# Mutating a minibinder against a DUF6884 protein

The target, a DUF6884 domain-containing protein from Actinomycetes, possibly shown as a single domain: MASPDLLLVTCVYEKADGPRAAKDLYVGPYFARLRRYVGRQAKPWFILSGEHGLVQPEEWMAPYDRALPDTPEWYQEAWGLWVTTRLRLLAGDLKGRVIEIHASRHYVAHVAPHLEEAGAVVEVPLADVPWDEHLNW

The starting binder, 68 residues long: MLSEAEKIVIKRLREVMPKYKDKSDEEALAKAKELAASEGVDPGEPMRDFMRFLWAIEKAAKKEEAAQ

Predicted structure:
Amino acid sequence: MASPDLLLVTCVYEKADGPRAAKDLYVGPYFARLRRYVGRQAKPWFILSGEHGLVQPEEWMAPYDRALPDTPEWYQEAWGLWVTTRLRLLAGDLKGRVIEIHASRHYVAHVAPHLEEAGAVVEVPLADVPWDEHLNW
Amino acid sequence: MLSEAEKIVIKRLREVMPKYKDKSDEEALAKAKELAASEGVDPGEPMRDFMRFLWAIEKAAKKEEAAQ
Repeated sequence: MASPDLLLVTCVYEKADGPRAAKDLYVGPYFARLRRYVGRQAKPWFILSGEHGLVQPEEWMAPYDRALPDTPEWYQEAWGLWVTTRLRLLAGDLKGRVIEIHASRHYVAHVAPHLEEAGAVVEVPLADVPWDEHLNW
Repeated sequence: MLSEAEKIVIKRLREVMPKYKDKSDEEALAKAKELAASEGVDPGEPMRDFMRFLWAIEKAAKKEEAAQ
């Protein structure tokens, strides 16, 4: 698997009680593990939010309840386009960039096609790993 | 020149209000902003609230289409 240029990580359901930096909003062992992993990569990383699209780790945000799978298909399609658009605005041209994604299949399915159309190489290291085994990764 | 965000807005507006497929990009964008404003939503740039802006357009456009 190629070394990534960028990392995208999923939000999780459980959030802290009040507004804070996005990297600190999501609670629980899965997000804690992802955050430690991305911290070791020394690469830009971003959060996939069903409510907000692409979020920078330092962005101030309130807890929210919108999960992408609970939205209509048109929303999910627009969400994928917006995530890709915002990533391009923040990180520049995606052509040839290796983007590593740590998210559920539903989030990946709605963002990866747009990233690939923009010319990125998308990698999902745990695509074939059952959810309950992700914490052992 | 239209921003990438404006292009997404126009695309969605035309999907929910097909009569705007025959209107200029400027007319479609103006309508989308009118609809979002009618729902009290005014997204900023670069918009964390962009998805909320699209929800507002969808909701207002459906109301308008149903009234016709």

The site centres on a helical stretch of the target that includes Trp74, Tyr75, Ala78, Trp79, Leu81, Trp82 and Thr85, with Glu51, His52, Arg66 and Pro72 nearby. The binder meets it with helix 1, helix 4 and the loop leading into helix 4. All structures and binding outcomes here come from computation, not measurement. Each round mutates the best design so far and is compared with it.

## Round 1: proline 46 to glutamate, glutamate 58 to lysine

In which direction do these mutations push predicted binding? Downward.

Binder Pro46 sits in the loop without a steady target contact, while Glu58, in helix 4, rests against target Trp74. The variant cannot be placed reliably on the target. A looser loop or the reversed charge could be responsible, and the starting design stays.

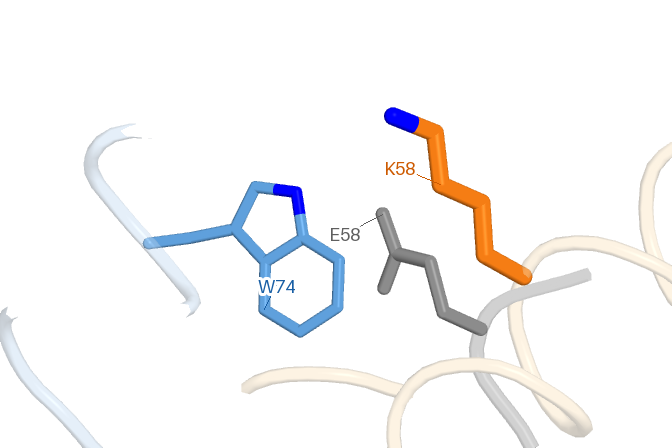
Glutamate 58 to lysine beside target Trp74, with the old side chain gray, the new one orange and the target's residues blue. These views use one predicted model apiece and draw its polar contacts as dashes; a bond that most other predictions lack is treated as absent in the text.

## Round 2: methionine 51 to histidine

Would this variant be preferred over the best design so far? No, it is predicted to bind far worse.

Binder Met51 reaches from helix 4 in among target Tyr75, Ala78, Trp79 and Trp82. With histidine, no trustworthy binding arrangement emerges. A rigid, polar ring is probably a poor substitute for a flexible, nonpolar chain in this hollow.

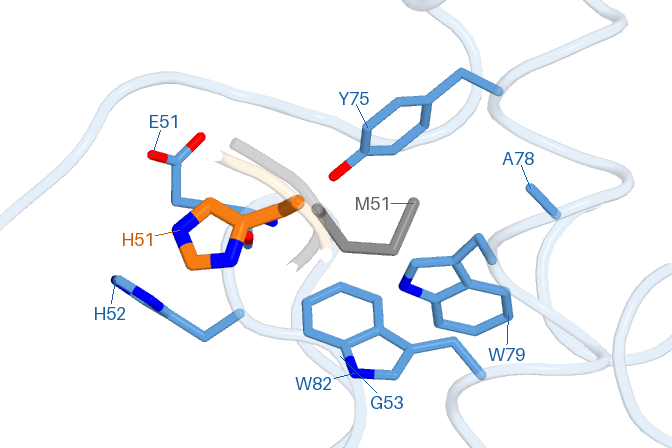
Methionine 51 to histidine among target Tyr75, Ala78, Trp79 and Trp82.

## Round 3: arginine 52 to methionine

What, is the predicted consequence for binding? Decline, and a large one.

Binder Arg52, in helix 4, lies against target Glu51 and forms a salt bridge with it. Methionine leaves the complex uncertain. It offers length without charge, which suggests that a nonpolar group is unwelcome beside this carboxylate.

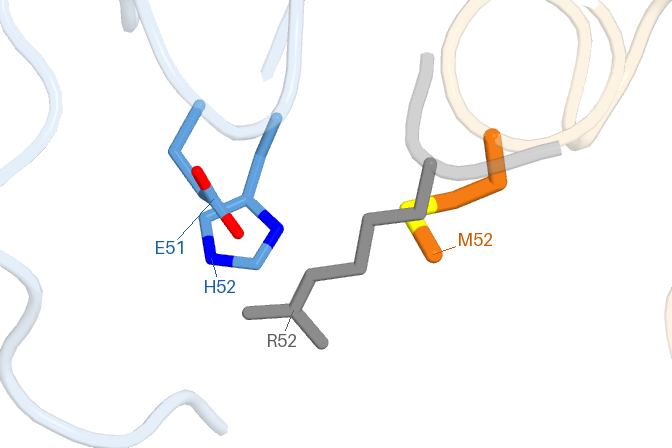
Arginine 52 to methionine near target Glu51 and His52.

## Round 4: arginine 12 to tryptophan

Which way does this mutation move predicted binding? Down.

Binder Arg12, in helix 1, lies against target Trp74, and the tryptophan variant finds no dependable position on the target. Arginine's flat, charged tip can pair well with an aromatic ring, and a bulky, neutral indole may not reproduce that fit.

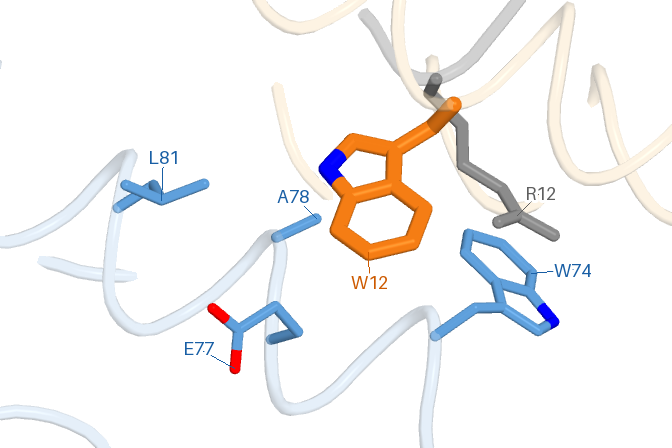
Arginine 12 to tryptophan near target Trp74, Glu77, Ala78 and Leu81.

## Round 5: methionine 47 to glutamate, arginine 48 to lysine

Would this pair be favored over the best design so far? Yes, it is predicted to bind better.

In the binder's loop, Glu47 leans on target Trp82 as the methionine did. Arg48 had a salt bridge with target Glu59 and a hydrogen bond to the backbone of Trp60, whereas Lys48 makes no lasting contact. Binder Arg52 also stops packing against target Glu51. These losses do not explain the gain, and neither mutation can be credited alone. Both are carried forward.

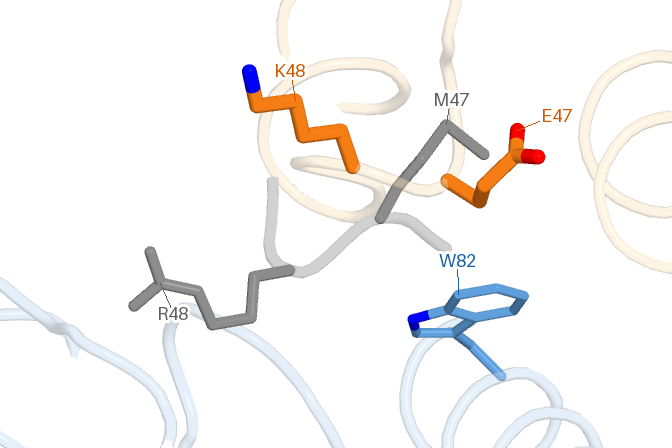
Methionine 47 to glutamate and arginine 48 to lysine near target Trp82, with the old binder laid onto the new pose.

## Round 6: glutamate 4 to isoleucine, glutamate 47 to tryptophan

What verdict describes the expected effect on binding? Decline.

Binder position 4, in helix 1, still touches target Thr85, and position 47 still touches Trp82. Binder Arg52 even regains its packing against target Glu51, so the contacts do not account for the result. The pair removes negative charge and adds nonpolar surface without reaching new partners, and it is not kept.

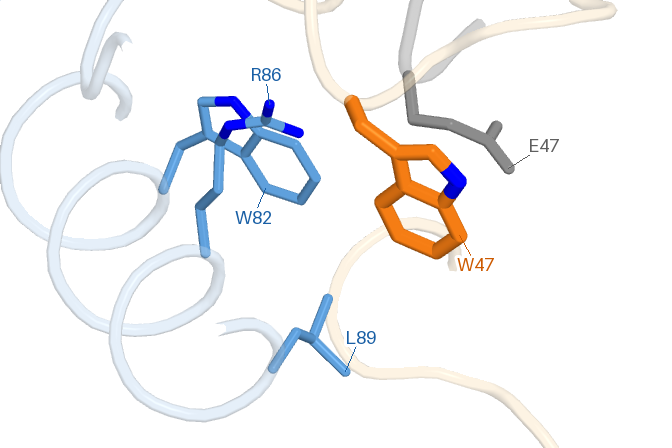
Glutamate 47 to tryptophan near target Trp82, Arg86 and Leu89.

## Round 7: phenylalanine 50 to tyrosine, glutamate 58 to lysine

In which direction do these mutations push computed binding? Sharply downward.

In binder helix 4, Phe50 sits against target Trp82 and Glu58 against Trp74. The variant's placement is unreliable. Tyrosine's hydroxyl may be hard to accommodate, but Lys58 also appears in the decline of round 1, so either could be at fault.

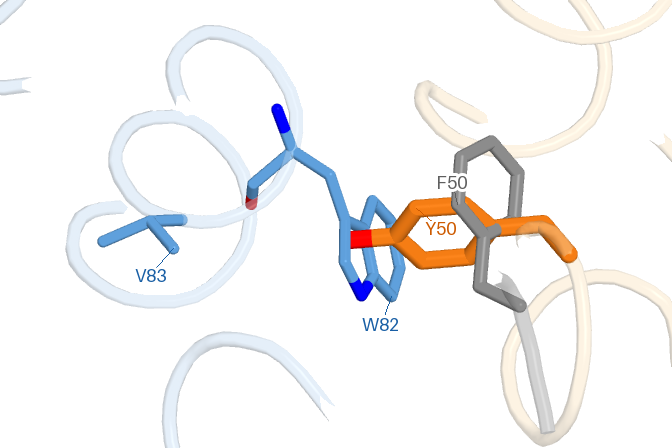
Phenylalanine 50 to tyrosine near target Trp82 and Val83, with the variant laid onto the earlier design's pose.

## Round 8: glutamate 4 to arginine

Would this variant be preferred for engaging the target? No, the best design so far is predicted to bind far better.

Binder Glu4 rests on target Thr85, and with arginine no convincing complex forms in the prediction. Target Arg88 is nearby, so charge repulsion is a plausible cause. A preference for negative charge here would also fit round 6.

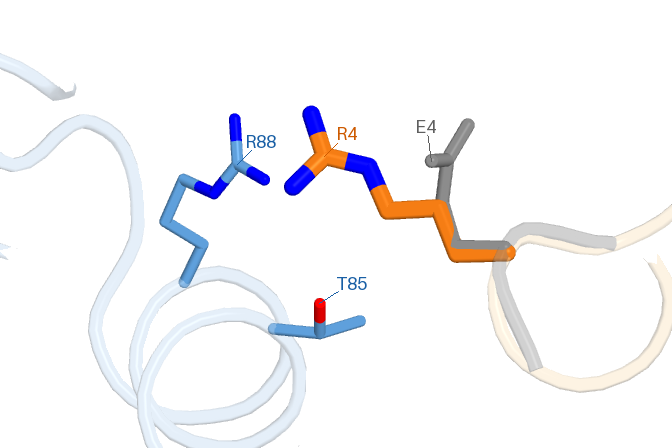
Glutamate 4 to arginine near target Thr85 and Arg88, with the variant laid onto the earlier design's pose.

## Round 9: phenylalanine 50 to leucine

What happens to predicted binding? Improvement.

Binder Leu50 keeps phenylalanine's contact with target Trp82. Elsewhere, binder Glu4 now reaches target Leu89, and binder Asp49 gains a hydrogen bond to target His52. The smaller side chain, still nonpolar, may let the binder settle more snugly. Leu50 joins Glu47 and Lys48 in the best design so far.

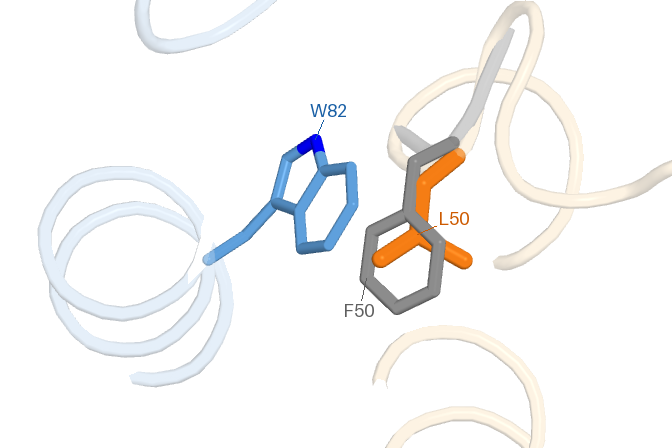
Phenylalanine 50 to leucine beside target Trp82.

## Round 10: arginine 12 to lysine, aspartate 49 to leucine

Where do these mutations take predicted binding? Steeply down.

Binder Arg12 lies on target Trp74, and Asp49, in the loop, hydrogen bonds to target His52. The variant has no well-defined position on the target. Lysine keeps the charge but lacks arginine's flat tip, and leucine's side chain cannot hydrogen bond, so either change might matter.

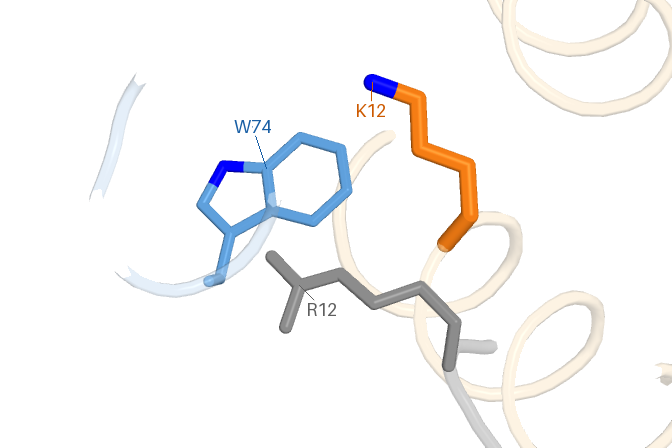
Arginine 12 to lysine beside target Trp74.

## Round 11: isoleucine 8 to valine, glutamate 58 to phenylalanine

Would this pair be chosen over the best design so far? No, its predicted binding is far weaker.

Binder Ile8, in helix 1, spans target Leu81 and Trp82, while Glu58 borders Trp74. How the variant would bind is left unresolved. One mutation shortens a nonpolar contact and the other swaps a charge for a bulky ring, and this round cannot separate them.

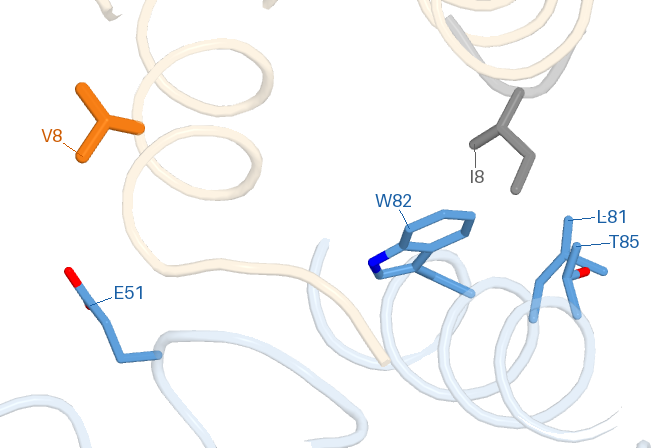
Isoleucine 8 to valine near target Leu81, Trp82 and Thr85, with the variant laid onto the earlier design's pose.

## Round 12: aspartate 49 to asparagine

What verdict sums up the modelled effect on binding? Decline.

Binder Asp49 hydrogen bonds to target His52, but Asn49 only grazes it. The side chains are nearly the same size, so the charged carboxylate is probably the better partner for histidine. That would also fit the result with leucine in round 10.

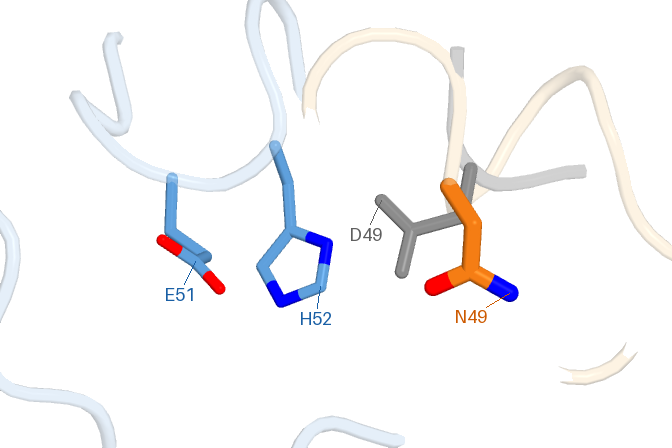
Aspartate 49 to asparagine near target Glu51 and His52.

## Round 13: leucine 50 to serine

In which direction does this mutation push expected binding? Far downward.

Binder Leu50 presses against target Trp82, and the serine variant cannot be positioned with confidence. Serine is small and polar, and probably leaves the ring poorly covered. Together with round 9, this suggests that a medium-sized nonpolar side chain suits the position.

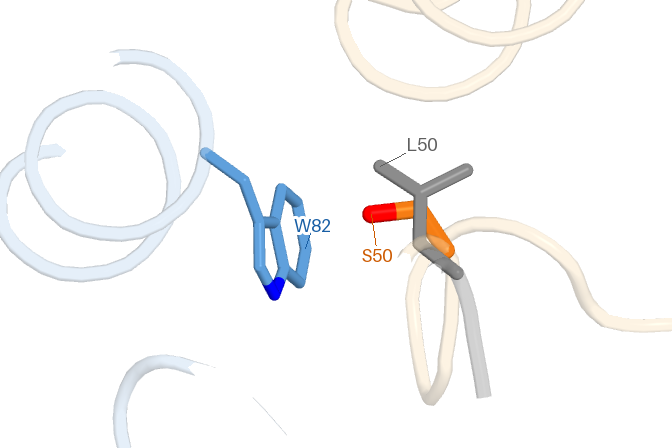
Leucine 50 to serine beside target Trp82.

## Round 14: methionine 51 to tyrosine

Would this variant be favored for binding the target? No, the prediction strongly prefers the best design so far.

Binder Met51 nestles among target Tyr75, Ala78, Trp79 and Trp82, and tyrosine yields no credible arrangement. An aromatic neighborhood need not welcome another ring. Like histidine, tyrosine is stiff and partly polar, and probably cannot follow the hollow's shape.

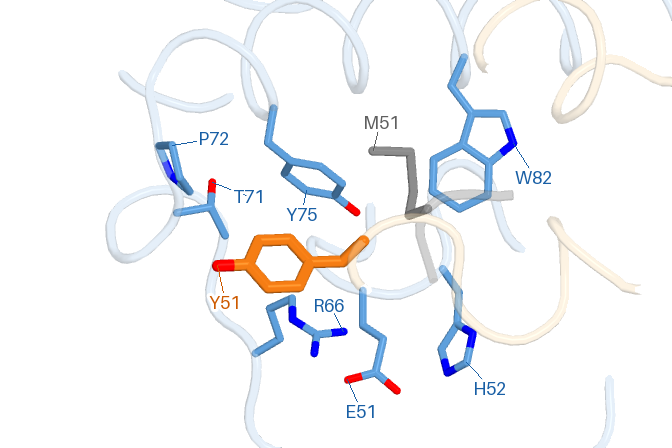
Methionine 51 to tyrosine near target His52, Arg66, Tyr75 and Trp82.

## Round 15: tryptophan 55 to phenylalanine

What is the predicted binding consequence? Decline.

Binder Trp55, in helix 4, covers target Pro72, Trp74 and Tyr75. Phe55 keeps Trp74 and Tyr75 and touches Arg66, but loses Pro72. The broader indole likely fills this patch better than a single ring does.

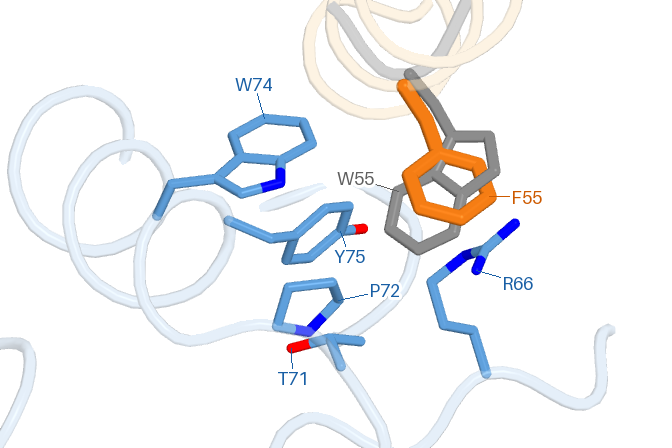
Tryptophan 55 to phenylalanine among target Arg66, Pro72, Trp74 and Tyr75.

## Round 16: isoleucine 8 to valine

Which way does this mutation shift computed binding? Downward.

Binder Val8 keeps target Leu81 but no longer reaches Trp82, and the binder shifts. Its Ala5 also leaves target Trp82, and its Glu4 trades target Thr85 and Leu89 for Leu81. A new salt bridge from binder Lys11 to target Glu77 and a backbone hydrogen bond from binder Glu47 to target Thr85 do not compensate.

Isoleucine's extra carbon seems to hold helix 1 in place. The loss is milder than in round 11, suggesting that Phe58 adds harm of its own there.

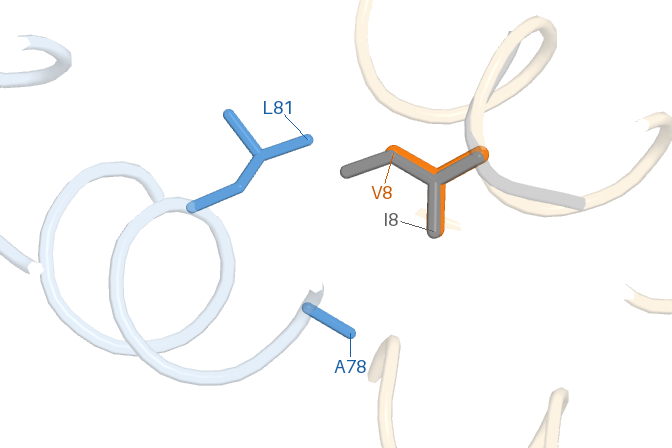
Isoleucine 8 to valine near target Ala78 and Leu81, with the old binder laid onto the new pose.

## Round 17: methionine 51 to arginine

Would this variant be preferred over the best design so far? No, it is expected to bind much worse.

With arginine, binder Met51's contacts with target Tyr75, Ala78, Trp79 and Trp82 give way to an uncertain complex. Arginine is flexible, but its large, charged tip is probably costly to bury. Histidine, tyrosine and arginine all bring polar groups into a space that appears to favor a slim, nonpolar chain.

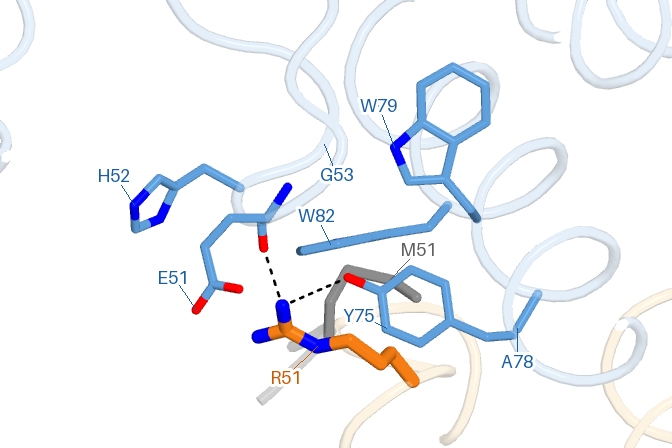
Methionine 51 to arginine among target Tyr75, Ala78, Trp79 and Trp82.

## Round 18: glycine 44 to alanine

Which word captures the predicted effect on binding? Improvement.

Neither glycine nor alanine at this binder loop position makes a steady target contact, so the interface offers no explanation. Alanine restricts the backbone and might steady the loop ahead of helix 4. Ala44 is carried forward.

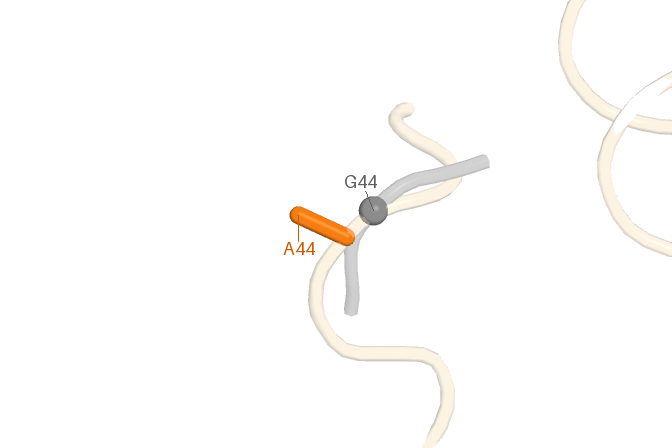
Glycine 44 to alanine, with no target residue close enough to be drawn.

## Round 19: alanine 44 to glycine, arginine 52 to lysine

In which direction do these mutations push predicted binding? Nowhere much; it stays about level.

Binder position 44 remains clear of the target. Lys52 loses arginine's packing and salt bridge with target Glu51, and binder Glu47 slips off target Trp82. The contacts do not explain why this costs so little, especially with the previous round undone, and the two effects may offset each other.

Compared with methionine in round 3, lysine suggests that positive charge at position 52 matters more than a fixed salt bridge. The best design so far stays.

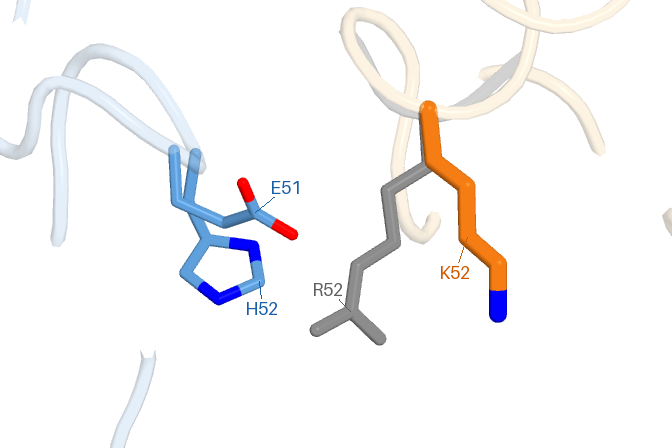
Arginine 52 to lysine near target Glu51 and His52.

## The final design

The best design overall comes from round 18: MLSEAEKIVIKRLREVMPKYKDKSDEEALAKAKELAASEGVDPAEPEKDLMRFLWAIEKAAKKEEAAQ

It carries glycine 44 to alanine, methionine 47 to glutamate, arginine 48 to lysine and phenylalanine 50 to leucine. It is predicted to bind far better than the start, with a confidently modelled interface.

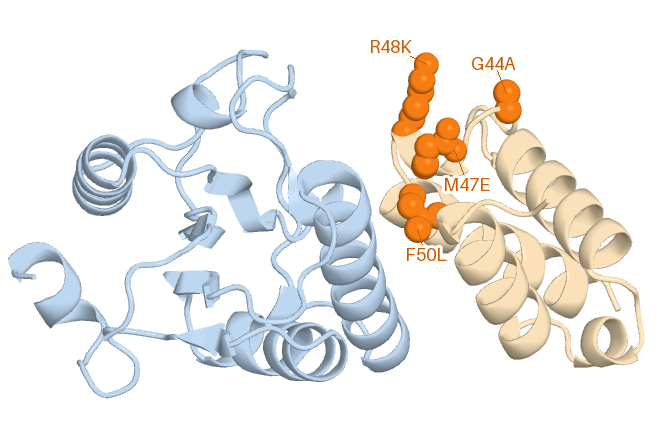
The whole final complex, with the target pale blue, the binder pale orange and the side chains that differ from the start as orange spheres.

## What this target wants from a binder

The predictions favor well-fitted nonpolar side chains around target Trp82: slim methionine at binder position 51, leucine at 50 and isoleucine at 8, with Ala5 alongside. Around target Trp74, they favor the broad ring of binder Trp55, accompanied by Arg12, Leu54 and Glu58, though position 54 is untested and 58 is only mutated in pairs.

At the edges, they favor binder aspartate at 49 for target His52, a positive side chain at 52 near target Glu51, and glutamate at 4 near target Thr85 and Leu89. In the binder's loop, they favor Ala44 and the pair Glu47 and Lys48, for reasons the contacts leave open.

The predictions argue against polar rings or charge at binder position 51, a small polar residue at 50, and smaller side chains at 8 or 55. They also disfavor tryptophan at 12, arginine at 4, and removing the charge at 49 or 52.